A phenylalanine on a short stretch of helix marks this site on the bacterial acetolactate synthase small subunit. Around it lie polar and charged helical residues, hydrophobic side chains on neighboring strands, and a loop proline.

The target sequence is: MSEKLKYTIIVFTENETGMLSRVVSVFTRRHINVESLTTSKSSMKGIYRFTIVVRVTRDMVEKLVAQLEKQIDVVKAFYYEPDEIVYQEVALYKVPTHIFANSNKVETLIRQHNAKVLMIEPEYIVIEKTGHEHETEALLEELTNIGIYEFVRSGRIAIVKPMERLNKYLASLEEQVNTNGTGH

The starting design, a helical minibinder of 66 residues, is: SDIEDLGELFNLIAHIPDAEKAKEVIRIIAKGRVENSDDPELIKEIKELADAYLKKVEELEKKRNQ

In silico complex, binder last:
Amino acid sequence: MSEKLKYTIIVFTENETGMLSRVVSVFTRRHINVESLTTSKSSMKGIYRFTIVVRVTRDMVEKLVAQLEKQIDVVKAFYYEPDEIVYQEVALYKVPTHIFANSNKVETLIRQHNAKVLMIEPEYIVIEKTGHEHETEALLEELTNIGIYEFVRSGRIAIVKPMERLNKYLASLEEQVNTNGTGH
Amino acid sequence: SDIEDLGELFNLIAHIPDAEKAKEVIRIIAKGRVENSDDPELIKEIKELADAYLKKVEELEKKRNQ
């Protein structure tokens, strides 16, 4: 069955500067929309990490990973389904200060959604929430009904679930990059 | 409760380093809550809470200025 699922692709590279363009081009040449891209240093010195979210078939994600691994500076690439990772995004909500003056609805929403006040001004207040996309969107919907100036979200960050799979992952990295298997 | 939540909010506001800004925001919120309430006991509690935190803002500013 060629059902599209949301996959998280994790790419480890030796070079960040040229690699963003090359990594992205793997997706754009196939006309694949990248829903999220996050880049950062990894825990391994000199190795960079890309976290990429796409909605594609299993056959396509396998092709994407294979293509990524053919890039000379790519050490390894993996794909994961949502149940194989622990993941989060961060969202910020800029709201008019006066919506706090009208009632206690906003305080109630902040508590119910496990959000927090990040910044306060006479004209606006910034609320922060971490979670899954559906959780940050749920708060966005509520605040849109009350009043909102601006909403932004980060790219996804993700960590691989344990342990049999972690051992296989580390063995793969040791084959490509000399890792000692404990990391830290 | 509504008053506990408002107290937490006012406490956060009271720690803004700009004391005039902190007082301005406390007054904005308290005024609106009073104007939007029909409950005399709640109105009294809001006013008392706001007055307490306006005083706390001044106390915190004094500590920062020595």

Every complex here is a predicted structure, and every effect on binding is computed from those models rather than measured.

The first design changes binder Asp2 to Glu and ranks about level with the start, which remains the baseline. Asp2, at the beginning of helix 1, touches target Asn104 and hydrogen-bonds to it. The longer glutamate keeps the contact without the bond, suggesting that this bond matters little.

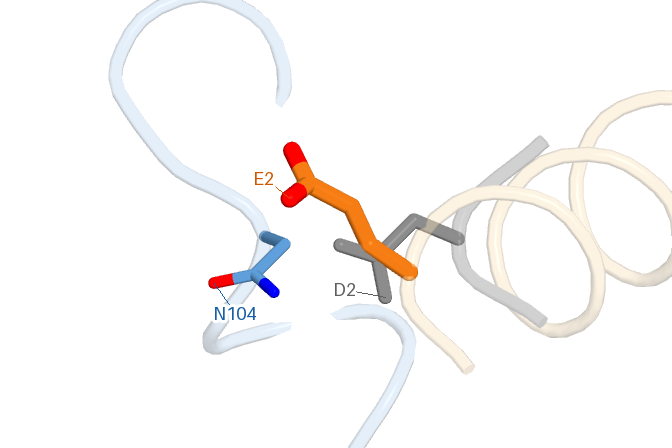
Asp2 to Glu beside target Asn104, with the old side chain gray, the new one orange and the target blue. Only one of the repeated predictions is pictured each time, with dashes for its possible hydrogen bonds; the text goes by what most predictions agree on, which may be fewer bonds.

Changing binder Arg33 to Met ranks far lower. From helix 2, the arginine hydrogen-bonds to the backbone of target Phe100 and Ser103, forms a salt bridge with Glu107 and lies against Asn104, while its own backbone bonds to that of Ala101. Methionine is long but has neither charge nor side-chain donors, which probably explains why the binder is no longer placed reliably.

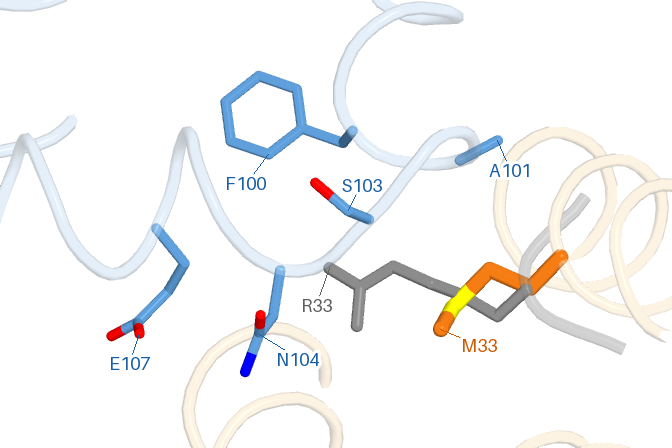
Arg33 to Met, with target Phe100, Ser103 and Glu107.

Pairing Lys21 to Phe with Arg33 to Ile, both in binder helix 2, ranks far lower. Lys21 ordinarily forms a salt bridge with target Glu121 and touches Pro122, so this design removes two charges that pair with the target. No dependable binding mode emerges, and the two effects cannot be separated.

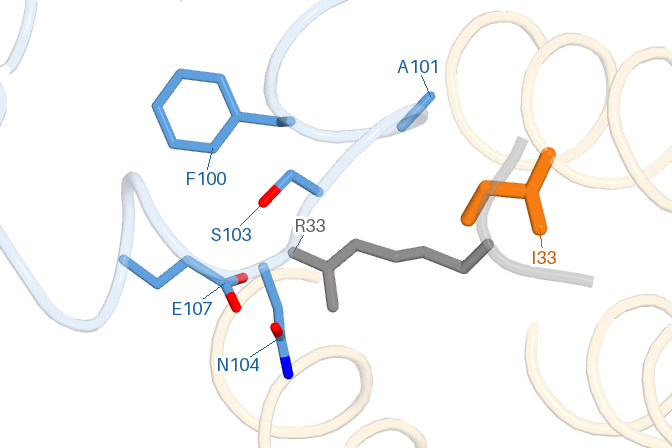
Arg33 to Ile, with target Phe100, Ser103 and Glu107.

With Glu24 to Tyr and Arg33 to Met, the binder ranks far below the baseline. Glu24 normally rests against target Pro122, but the new complex is too uncertain to read. The methionine alone has a similar outcome, so we learn little about the tyrosine.

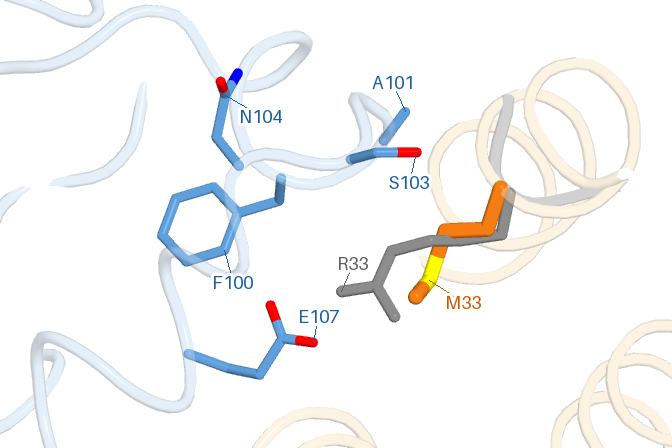
Arg33 to Met among target Phe100, Ala101, Ser103, Asn104 and Glu107.

The substitution of binder Ile29 to Thr ranks far lower. This helix 2 isoleucine lies against target Phe100. Threonine keeps the branched shape but is smaller and polar, presumably a poor cover for an aromatic ring, and the model finds no convincing placement.

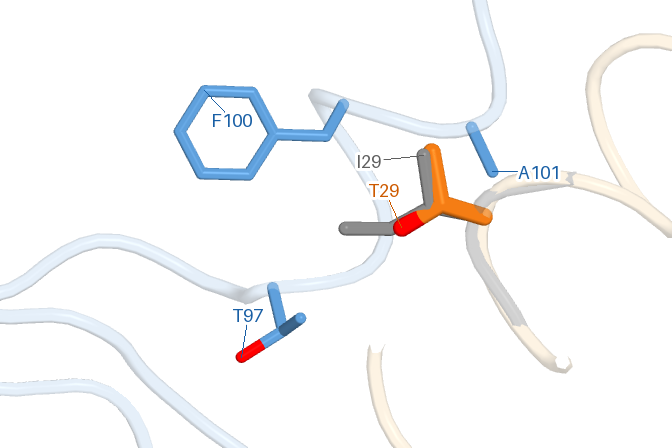
Ile29 to Thr near target Thr97, Phe100 and Ala101.

Taking binder Ile13 to Gln, in helix 1, gives a lower rank. Both side chains reach target Ile120, and binder Val25 gains a contact with target Glu121. The cost may lie in chemistry, since an amide is a poorer partner for Ile120 than another hydrocarbon.

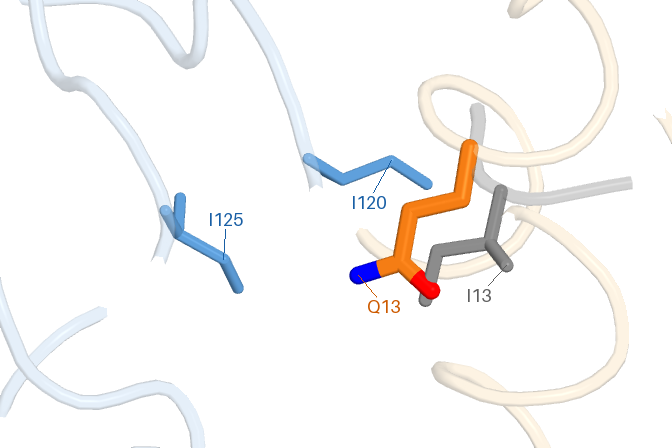
Ile13 to Gln near target Ile120 and Ile125.

A design combining binder Lys21 to Trp and Val25 to Tyr ranks far lower. In the baseline, the compact Val25 fits against target Ile120 and Pro122; with both aromatics, the docking becomes uncertain. Crowding, loss of the salt bridge to target Glu121, or both could be responsible.

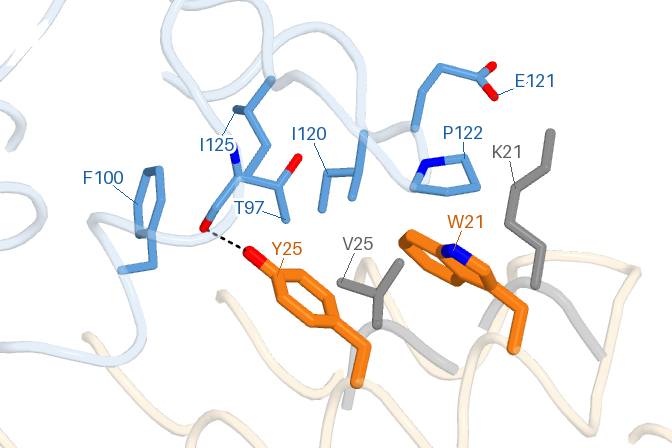
Lys21 to Trp and Val25 to Tyr, with target Phe100, Ile120, Glu121 and Pro122.

Binder Val25 to Ser together with Arg33 to Tyr also ranks far lower, with no trustworthy arrangement of the chains. Serine offers target Ile120 little hydrophobic surface, and tyrosine cannot reproduce arginine's salt bridge. Losing the arginine could suffice, so the serine's share is unknown.

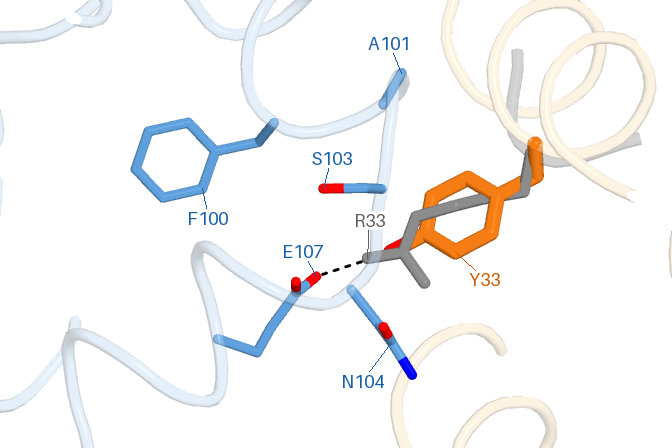
Arg33 to Tyr, with target Phe100, Ser103 and Glu107.

Changing binder Asp2 to Leu leaves the rank essentially unchanged, and the start is still the baseline. Leucine touches target Asn104 without a hydrogen bond. Among other shifts, binder Asp5 gains a bond to target Thr108 and binder Val25 loses touch with target Pro122. Position 2 seems not to need a charge.

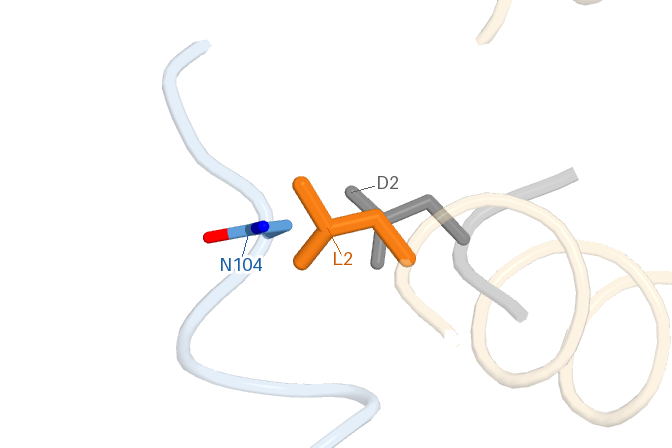
Asp2 to Leu beside target Asn104.

The substitution of binder Val57 to Ala ranks higher and becomes the baseline. Neither residue, in helix 3, makes steady contact with the target. Elsewhere, binder Asp5 gains a hydrogen bond to target Thr108 and contact with Arg111, and binder Lys21 reaches target Ile120, while binder Val25, Arg33 and Asn36 lose some packing. The helices may settle differently, but the contacts do not clearly explain the gain.

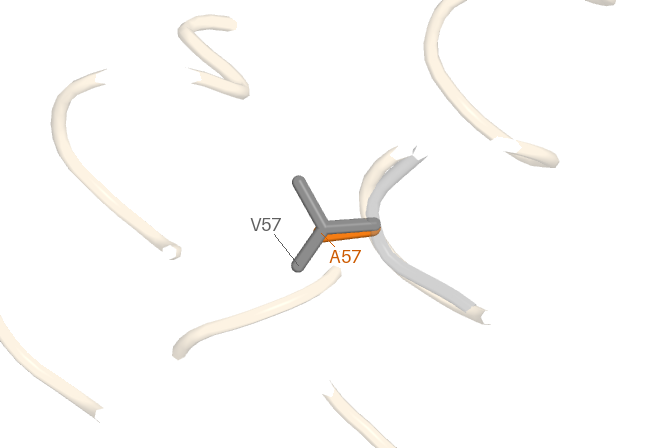
Val57 to Ala, with the old binder laid onto the new pose and no target residue close enough to draw.

On this new baseline, binder Ile29 to Ala ranks far lower. A methyl group replaces the side chain that meets target Phe100, and the binder's position becomes unreliable. Taken with the threonine result, this suggests that the position needs hydrophobic bulk, and that being nonpolar is not enough.

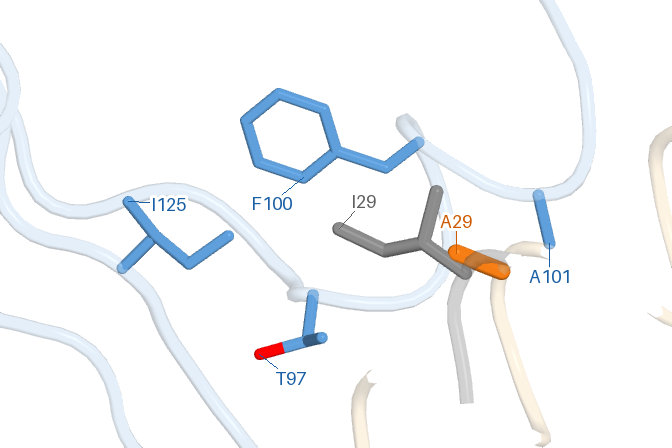
Ile29 to Ala near target Thr97, Phe100, Ala101 and Ile125.

When binder Leu6 goes to Lys, the design ranks far lower. The helix 1 leucine only grazes target Glu107, and although lysine might seem a natural partner for that acid, no credible complex results. The direct contacts do not explain this; perhaps the leucine supports the binder's own fold.

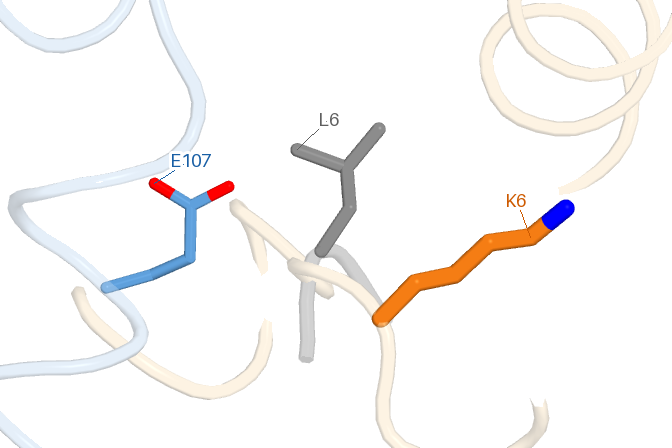
Leu6 to Lys near target Glu107, with the variant laid onto the earlier design's pose.

Changing binder Asn36 to Tyr, in helix 2, ranks far below the baseline. Asparagine hydrogen-bonds to the backbone of target Ala101, whereas tyrosine leans on Asn102; binder Val25 also loses contact with target Glu121. The ring's packing apparently cannot replace a short, well-placed polar interaction.

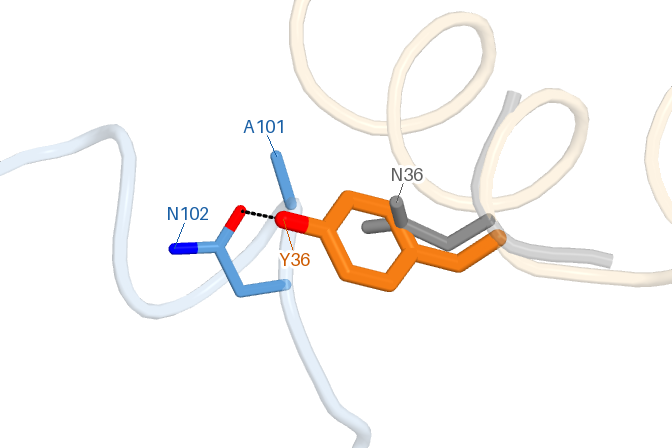
Asn36 to Tyr beside target Ala101 and Asn102.

Together, binder Asp2 to Glu and Glu8 to Lys rank higher, and both are carried forward. Glu2 touches target Asn104 in place of the hydrogen bond. Glu8 only brushes target Arg111, and Lys8 has no steady partner on the target. Binder Val25 regains target Pro122 and binder Arg33 settles against target Ala101 and Ser103, while binder Asp5 and Leu9 give up some contacts. Glu2 alone makes no difference in the starting design, which hints at Lys8, but the backgrounds differ and lysine is not tested alone.

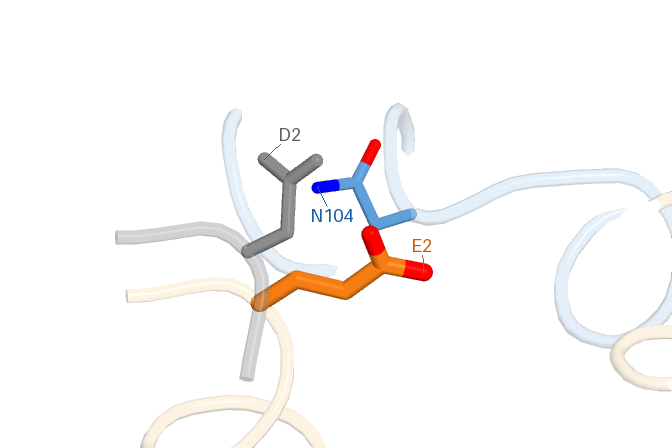
Asp2 to Glu next to target Asn104.

Taking binder Leu12 to Gln ranks far higher and sets a new baseline. From helix 1, leucine contacts target Val117 and Ile120. Glutamine lies along Lys116 and Val117 and hydrogen-bonds to the Val117 backbone. The amide probably satisfies an available backbone group on this strand, which leucine's side chain cannot do. Elsewhere, binder Asp5, Leu9 and Lys21 gain contacts with target Arg111, Glu107 and Ile120, respectively, while some packing against target Pro122 and Ala101 is lost.

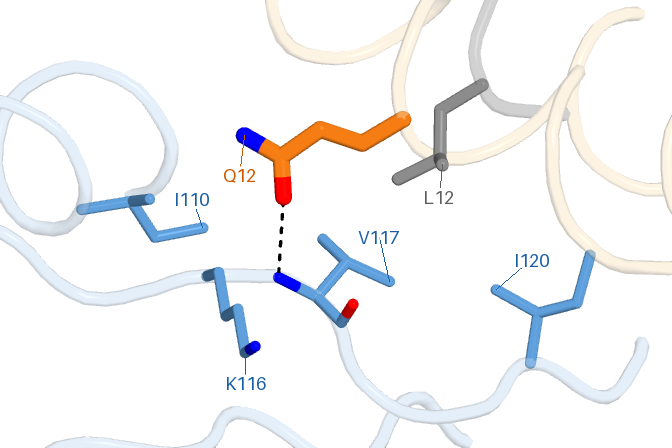
Leu12 to Gln, with target Ile110, Lys116, Val117 and Ile120.

That design is the best overall, carrying Asp2 to Glu, Glu8 to Lys, Leu12 to Gln and Val57 to Ala. It ranks far higher than the start, and its interface is predicted with confidence.

Its sequence is: SEIEDLGKLFNQIAHIPDAEKAKEVIRIIAKGRVENSDDPELIKEIKELADAYLKKAEELEKKRNQ

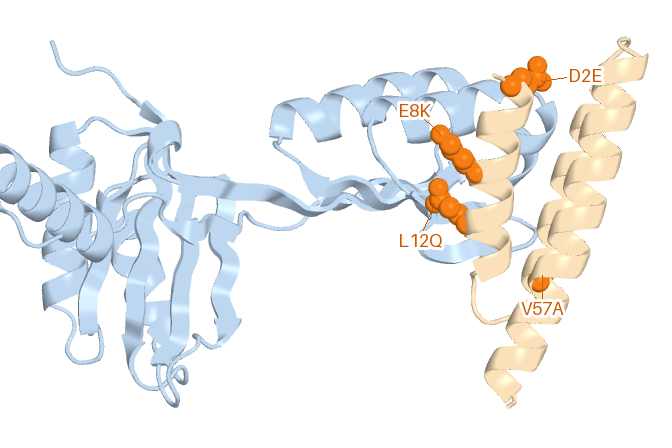
The final complex, with the target pale blue, the binder pale orange and side chains that differ from the start as orange spheres.

For this target, the predictions favor a binder that combines hydrophobic packing with hydrogen bonds to the target's backbone. On the polar side, they prefer arginine at binder position 33 for the target backbone around Phe100 and the charge of Glu107, asparagine at 36 for target Ala101, and glutamine at 12 for target Val117. On the hydrophobic side, they prefer isoleucine at binder positions 29 and 13, against target Phe100 and Ile120. Glutamine's opposite effects at 12 and 13 suggest that an amide pays off where it finds a bonding partner.

Binder Lys21 and Val25 are reasonable to keep, though neither is varied alone, and position 2 is tolerant. The predictions disfavor replacing binder Arg33 with a hydrophobic or aromatic residue, shrinking Ile29, making position 13 polar, putting lysine at 6, or placing bulky rings at 36 or at 21 and 25 together.